Interviewer: The target is ribonuclease VapC from Burkholderiaceae, with this sequence: MTVAAPNRFAVDSNVVVYLFSNDAAKADKAEALMACERSNPVISTQVMNEVTLVVSRKMGLSWPEIESILEDVEVLCEVVPLTLEVHKEARRVAAHYGFRFYDSCIIAFALLNDCDVLYSEDMHHGQVIFDRLTVVNPFL

The starting binder is: GIEEKRARLRALSTLRREIRDRIRRLEAEGASEEAIGASRKAVLSSLRARVVTWAQLQDLIAAAQ

Backbone model:
């Protein structure tokens, strides 16, 4: 899938978490994506939760160190809270497309935040949702 | 060694603070998104350097045990 530089894009937690991974190739690709000059990636507060868990559990960092990492993510990304409206849209996505519900939540989040592209490893690369959102696996 | 990686983490922490202070000053001055964007890229580079150095430190600590 070739995607022109999107005006606004969302990034799934699996992509962001690779910044903290021992897999250097995937970490480098995640870094390149996060370095997008045109716009900051859009991420949900659930992505922030998952980053917090990864850095606290896998890296053994103290809370001041964890806080410094999270502050940096907040500079790099547009962080948006998950809402009941996202959950309602996720139900419609799941009913229409038959996706797993958690995938539908991520898709709904991207849709309601007016994203053109959702970057995720775990979904069907190239899937177009409601003619508005393209899912892209950046690791292919 | 271990002491070298700890010293590097301290240096990277100082650099991070300097970059963040520059972003705050640019925002207060009403600087262009282009100028702020360049400093955001520096934040990303600093973050990645710290993550890599932490991993290297942890490997050295594990090997010493």
């Amino acid at each position: 899938m070739t995607v022109a530089a999107p005006n606004r894009f969302a990034v799934d937690s699996n992509v962001v978490v690779y910044l903290f991974s021992n897999d250097a190739a995937k970490a480098d690709k995640a870094e390149a994506l996060m370095a997008c000059e045109r716009s900051n990636p859009v991420i949900s507060t659930q992505v922030m939760n998952e980053v917090t868990l990864v850095v606290s559990r896998k890296m053994g960092l103290s809370w001041p160190e964890i806080e410094s990492i999270l502050e940096d993510v907040e500079v790099l990304c547009e962080v948006v809270p998950l809402t009941l409206e996202v959950h309602k849209e996720a139900r419609r996505v799941a009913a229409h497309y038959g996706f797993r519900f958690y995938d539908s939540c991520i898709i709904a989040f991207a849709l309601l935040n007016d994203c053109d592209v959702l970057y995720s490893e775990d979904m069907h690369h190239g899937q177009v949702i409601f003619d508005r959102l393209t899912v892209v696996n950046p690791f292919l | 060694g271990i002491e070298e990686k700890r010293a590097r983490l301290r240096a990277l922490s100082t650099l991070r603070r300097e970059i963040r202070d520059r972003i705050r000053r640019l925002e207060a001055e009403g600087a262009s998104e282009e100028a702020i964007g360049a400093s955001r890229k520096a934040v990303l580079s600093s973050l990645r350097a710290r993550v890599v150095t932490w991993a290297q430190l942890q490997d050295l600590i594990a090997a010493a045990q």

Designer: Every structure and every shift in binding here is a computational prediction, with no measurement to confirm it.

Interviewer: The first step is L44W, in the binder's second helix. How does it fare?

Designer: It ranks far lower than the start. Leu44 rests against the target's Glu31, Met34, Ala35 and Leu76, whereas the tryptophan variant cannot be placed reliably. The likely reading is that a space suited to leucine has no room for the large, rigid indole.

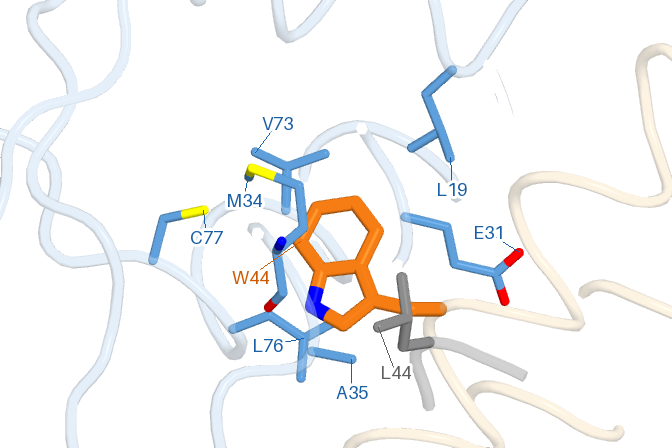
L44W, with the old side chain in gray, the new one in orange, and target residues including Met34, Ala35 and Leu76 in blue. Each close-up shows one of several predicted models, with close polar atoms joined by dashes; some don't hold up in repeat predictions, and the text doesn't count them.

Interviewer: What about W54T, further along that helix?

Designer: Predicted binding is much weaker. Trp54 covers the target's Met59, Leu61 and Glu65, but threonine reaches only Met59. The binder also shifts, and its Arg16 lets go of target Ser68 and Glu71. This largely nonpolar patch seems to need a broad side chain.

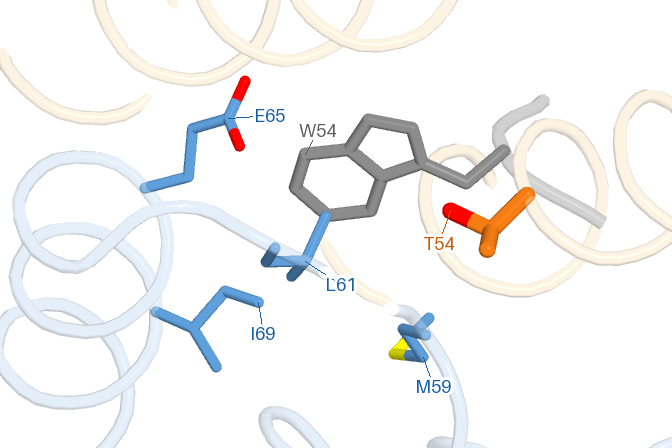
W54T beside target Met59, Leu61, Glu65 and Ile69.

Interviewer: And R40L, earlier in the same helix?

Designer: The predicted effect is strongly negative. Arg40 lies against the target's Val75, and although leucine might seem a natural partner for valine, no dependable bound arrangement emerges.

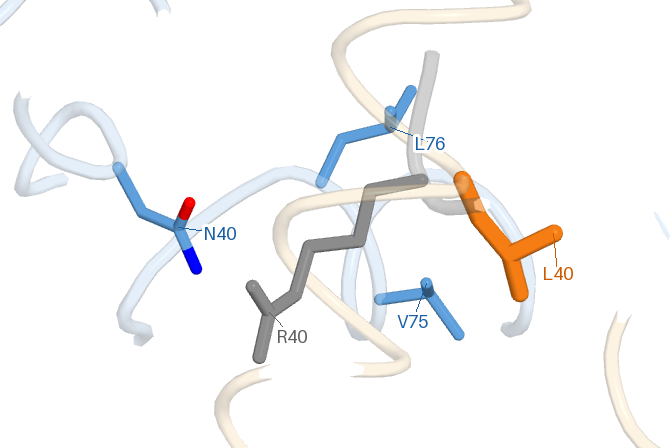
R40L laid onto the earlier design's pose, near target Asn40, Val75 and Leu76.

Interviewer: How does a polar residue do there, with R40Q?

Designer: It too ranks far below the start. Glutamine can form hydrogen bonds, but it is shorter than arginine and uncharged. The binder's position becomes uncertain, so I cannot say what replaces the contact with target Val75.

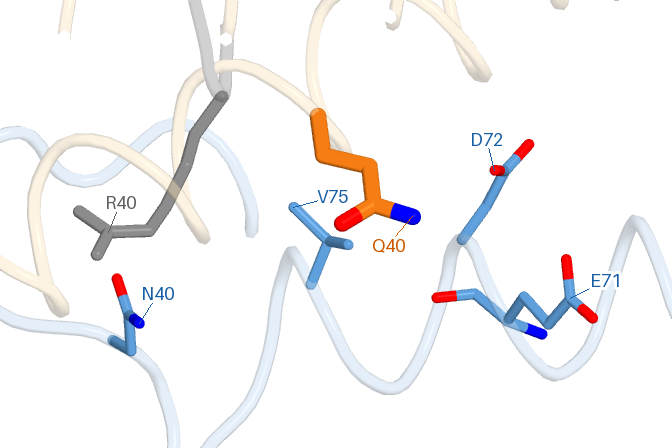
R40Q overlaid on the earlier pose, with target Asn40, Glu71, Asp72 and Val75.

Interviewer: And an aromatic one, R40Y?

Designer: That is predicted to bind much worse, again without a trustworthy placement. Arginine's reach or charge may matter in the starting design, though its contact with target Val75 hardly explains such sensitivity.

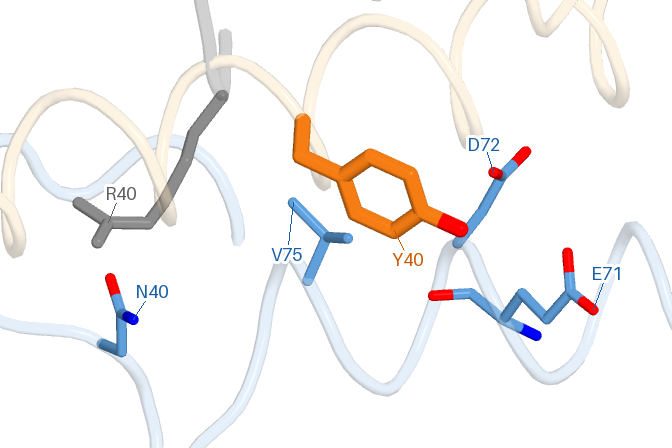
R40Y superimposed on the earlier pose, with target Asn40, Glu71, Asp72 and Val75.

Interviewer: What happens with R16K+R40M+V43K, which spans both helices?

Designer: Predicted binding is greatly reduced. Arg16, in the first helix, forms salt bridges with target Glu71 and Asp72, Arg40 meets target Val75, and Val43 sits against target Asp72, Val75 and Leu76. The variant has no reliable docking position. Putting lysine's charge beside nonpolar residues could be costly, but the mutations cannot be judged separately.

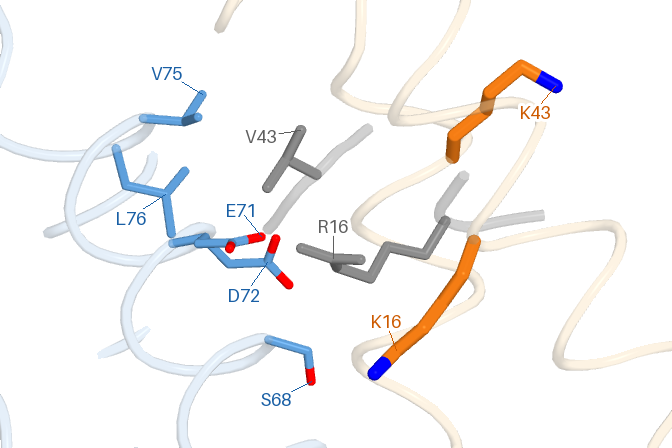
R16K and V43K laid onto the earlier pose, near target Ser68, Glu71, Asp72, Val75 and Leu76.

Interviewer: What does V43N do by itself?

Designer: It ranks far lower, so the start remains the working design. Asparagine is near valine in size, yet the model no longer settles on a complex. I infer that a small polar amide is a poor match for the target's Val75 and Leu76.

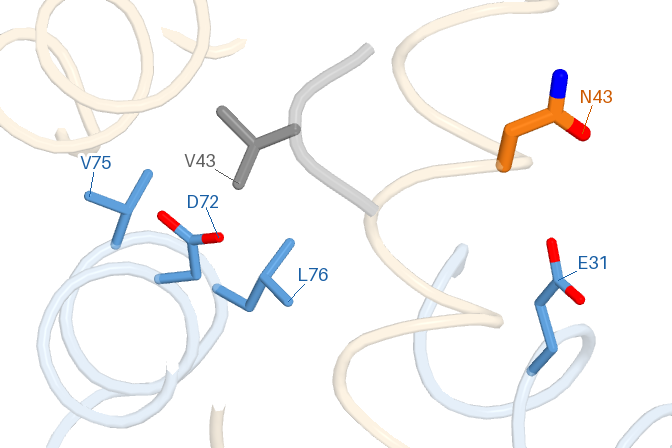
V43N overlaid on the earlier pose, with target Asp72, Val75 and Leu76.

Interviewer: How about I23T+V43L+A55Y?

Designer: Predicted binding is stronger, and this becomes the working design. In the first helix, Thr23 rests on target Val75, which Ile23 only grazes. Leu43 keeps valine's partners while offering more nonpolar surface. Ala55 scarcely reaches target Asn22, whereas Tyr55 lies along the target's loop residues Ser21 and Asn22 and hydrogen bonds to the backbone of its Phe20. The binder's Arg40 also trades target Val75 for a hydrogen bond to target Asn40. Any of these could contribute.

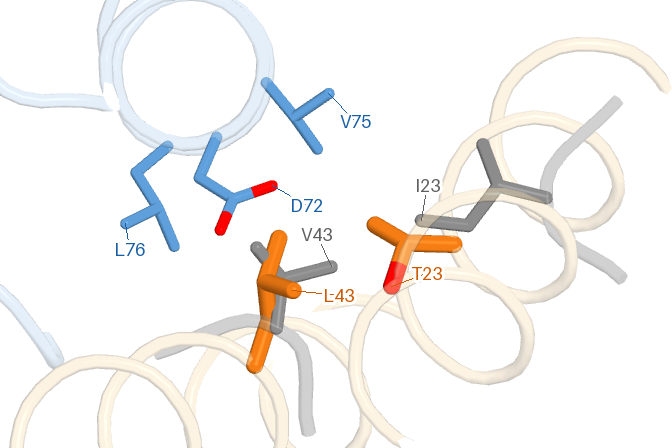
V43L and I23T beside target Asp72, Val75 and Leu76.

Interviewer: From there, what does V51T do in the second helix?

Designer: It has a large negative predicted effect. Threonine touches the same target residues as valine, Phe20 and Met59, but replaces a methyl with a hydroxyl, which probably pays to shed water in those oily surroundings. Contacts also rearrange around the binder's Arg16, Arg20 and Arg40, so the cause may not be purely local.

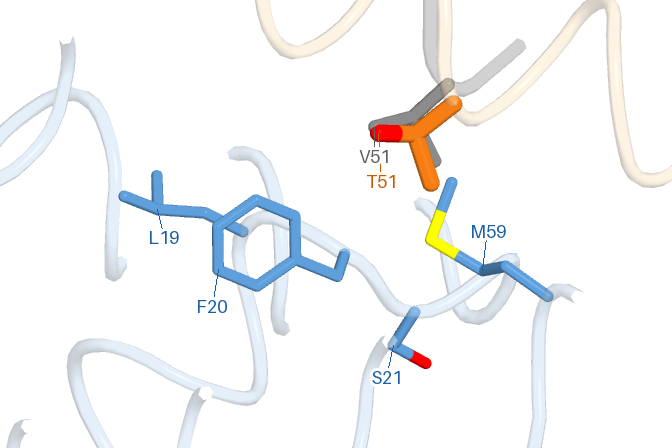
V51T among target Leu19, Phe20, Ser21 and Met59.

Interviewer: And R20K, in the first helix?

Designer: It ranks higher and is carried forward. Arg20 makes a salt bridge with target Glu71, while Lys20 instead leans on target Val75. Lysine's slimmer chain may fit that surface better while keeping a positive charge near the target's acidic residues, though the contacts alone don't establish why the trade is favorable.

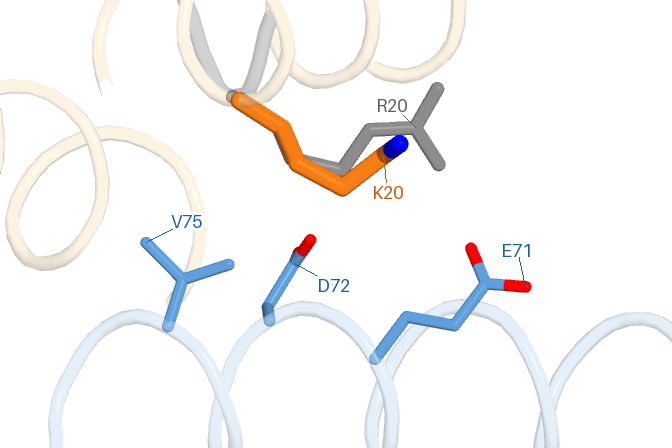
R20K with target Glu71, Asp72 and Val75.

Interviewer: What comes of R16M+E33H+R40V?

Designer: It is predicted to bind far worse than the working design. Met16 still touches target Asp72 but loses arginine's salt bridges and its hydrogen bond to the backbone of target Ser68. Position 33, in the second helix, stays at the fringe of target Glu37 and Arg38. Val40 keeps target Leu76 but gives up target Asn40 and the hydrogen bond Arg40 now makes to the backbone of target Val75. Earlier steps make position 40 a suspect, although this one doesn't isolate it.

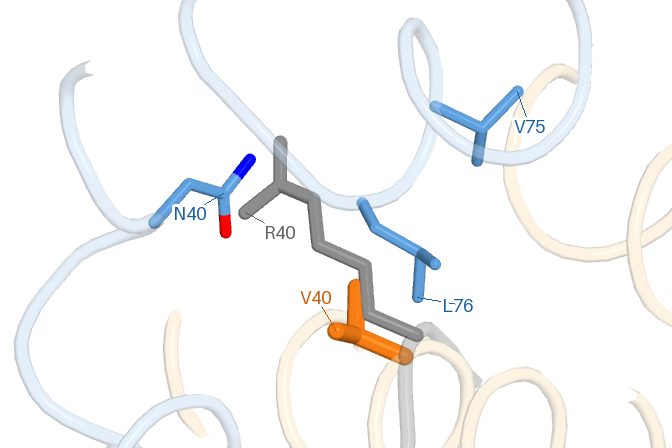
R40V near target Asn40, Val75 and Leu76.

Interviewer: What if position 16 changes alone, as R16I?

Designer: Predicted binding is essentially unchanged, and the working design keeps Arg16. Isoleucine only brushes target Asp72, losing the links to target Ser68 and Glu71, and the binder's Leu43 and Leu47 lose some contact too. Arginine's salt bridges apparently add little overall, perhaps because water competes well for those charges.

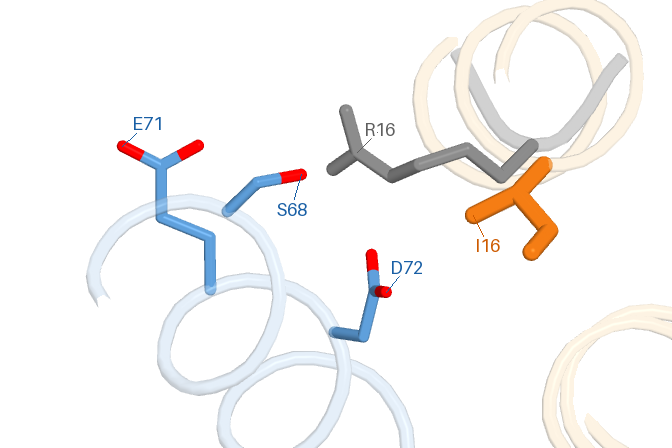
R16I beside target Ser68, Glu71 and Asp72.

Interviewer: How does R16A+E27Y+R40Q compare?

Designer: It ranks lower. Ala16 gives up nearly all of arginine's contacts. In the first helix, Glu27 hardly meets target Val75, while Tyr27 hydrogen bonds to target Asn40. Gln40 bonds to that same asparagine and to the backbone of target Val75, but no longer rests on target Leu76. Glutamine thus permits a defined complex in this setting, and the lost packing is one possible cause of the decline.

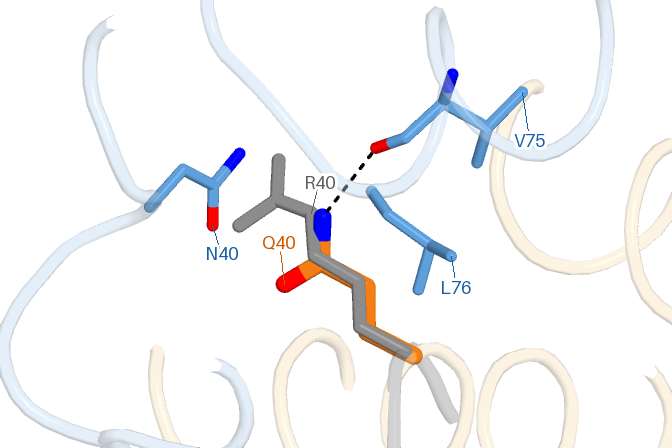
R40Q with target Asn40, Val75 and Leu76.

Interviewer: What is the effect of Y55H?

Designer: Predicted binding is reduced. Like tyrosine, histidine hydrogen bonds to the backbone of target Phe20 and lies against target Ser21 and Asn22, so the local contacts don't explain it. The smaller ring may cover the loop less well. Elsewhere, the binder's Arg48 exchanges a hydrogen bond to the backbone of target Leu19 for salt bridges with target Asp28 and Glu31.

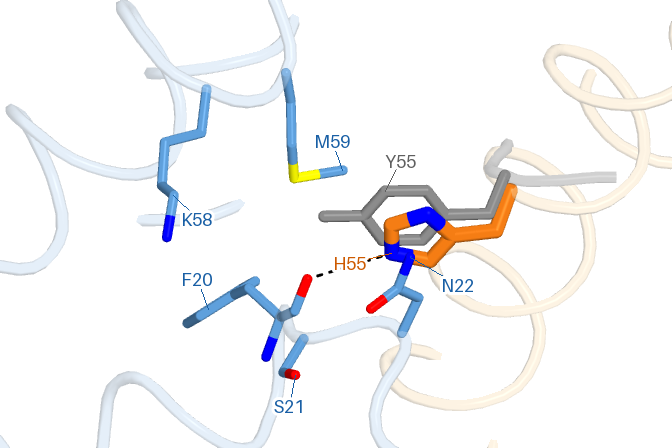
Y55H near target Phe20, Ser21, Asn22, Lys58 and Met59.

Interviewer: And Y55E?

Designer: That ranks far lower, so Tyr55 stays. Glutamate touches target Met59 but abandons the loop and the backbone bond to target Phe20. Its carboxylate cannot donate a hydrogen bond as tyrosine and histidine can, and it has no ring to lay on the loop, which plausibly explains the larger drop. The binder's Thr23 also loses target Val75.

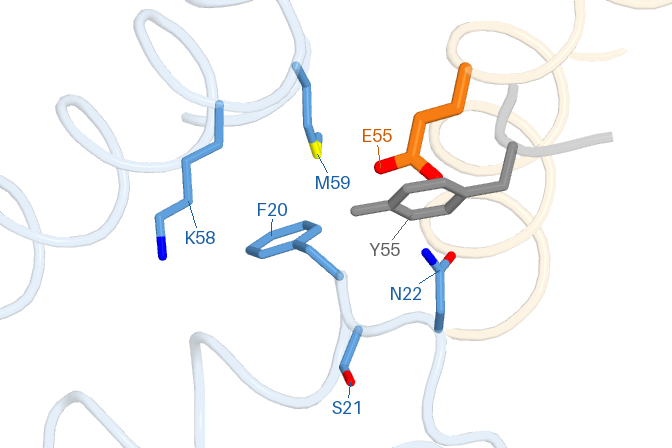
Y55E near target Phe20, Ser21, Asn22, Lys58 and Met59.

Interviewer: Back at position 44, how does L44V do?

Designer: It is predicted to bind worse. Valine retains target Glu31, Met34, Ala35 and Leu76 but falls short of target Leu19, which leucine reaches in the working design. The binder's Arg40 also loses its bond to the target backbone. Taken with the tryptophan result, this suggests a site sized for leucine.

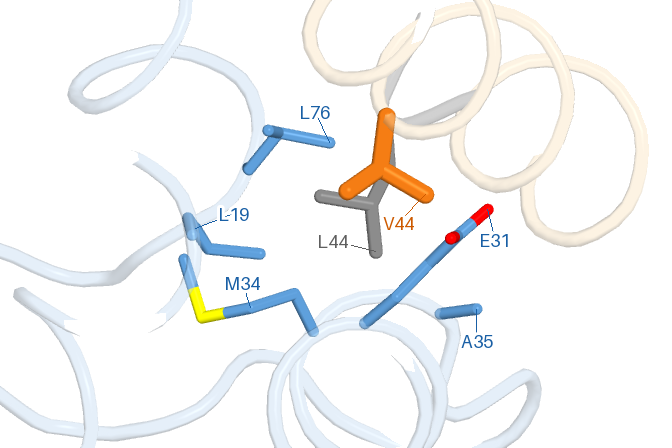
L44V among target Leu19, Glu31, Met34, Ala35 and Leu76.

Interviewer: What about R16V?

Designer: The predicted effect is about neutral, and the mutation is not kept. Valine loses arginine's hydrogen bond and salt bridges and merely skims target Asp72, while the binder's Lys20 gains contact with that aspartate. As with isoleucine, a well-connected residue appears replaceable.

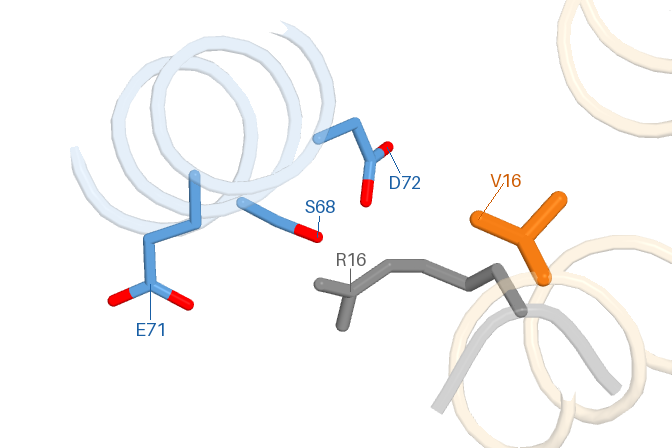
R16V beside target Ser68, Glu71 and Asp72.

Interviewer: And R50W, in the second helix?

Designer: Predicted binding is improved, and Trp50 joins the working design. Arg50 forms a salt bridge with target Asp72, whereas tryptophan settles against Leu61 in a target loop. Covering that nonpolar side chain seems to outweigh both the salt bridge and a lost contact between the binder's Leu47 and target Ile69.

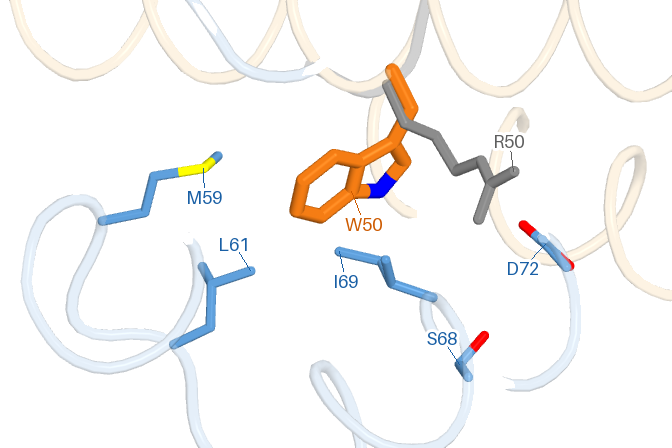
R50W with target Met59, Leu61, Ser68, Ile69 and Asp72.

Interviewer: How does L43R fare?

Designer: Predicted binding is weaker, so leucine stays. Arg43 gains a salt bridge with target Asp72 and still touches target Val75, but loses target Leu76. The binder's Lys20 loses its own bridge to that aspartate, and both Lys20 and Thr23 come away from target Val75. The new charge appears to displace useful contacts.

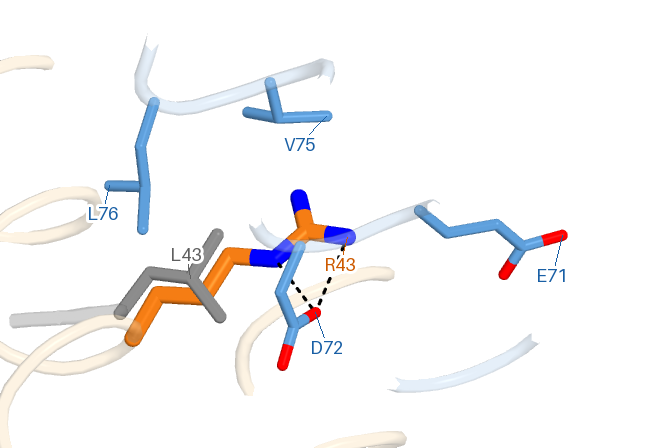
L43R near target Glu71, Asp72, Val75 and Leu76.

Interviewer: Which design ranks highest overall?

Designer: The one carrying R20K+I23T+V43L+R50W+A55Y. It is predicted to bind far better than the start, with a confidently modelled interface. Its sequence is: GIEEKRARLRALSTLRREIKDRTRRLEAEGASEEAIGASRKALLSSLRAWVVTWYQLQDLIAAAQ

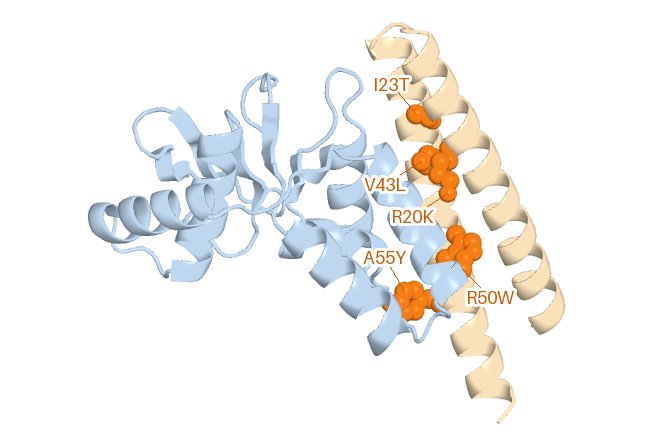
The whole final complex, with the target in pale blue, the binder in pale orange, and side chains that differ from the start as orange spheres.

Interviewer: So what does this target want from a binder?

Designer: The predictions favor a closely fitted nonpolar face on the second helix. Leu43 meets target Val75 and Leu76, Leu44 fits among target Leu19, Met34, Ala35 and Leu76, and Leu47 and Val51 cover target Phe20. Large aromatics suit the far end: Trp50 and Trp54 around target Leu61, and Tyr55 along target Ser21 and Asn22, with a hydrogen bond to the neighboring backbone.

Around that face, they favor arginine at binder position 40, where it combines packing with a backbone hydrogen bond, and lysine at 20, which in the final model touches target Val75 and bridges to target Glu71 and Asp72. Position 16 is more forgiving, accepting isoleucine or valine.

They disfavor polar or charged replacements at 43, a hydroxyl at 51, a much larger or a smaller residue at 44, and shrinking the aromatics at 54 and 55. An extra salt bridge is not expected to help when it comes at the cost of nonpolar packing.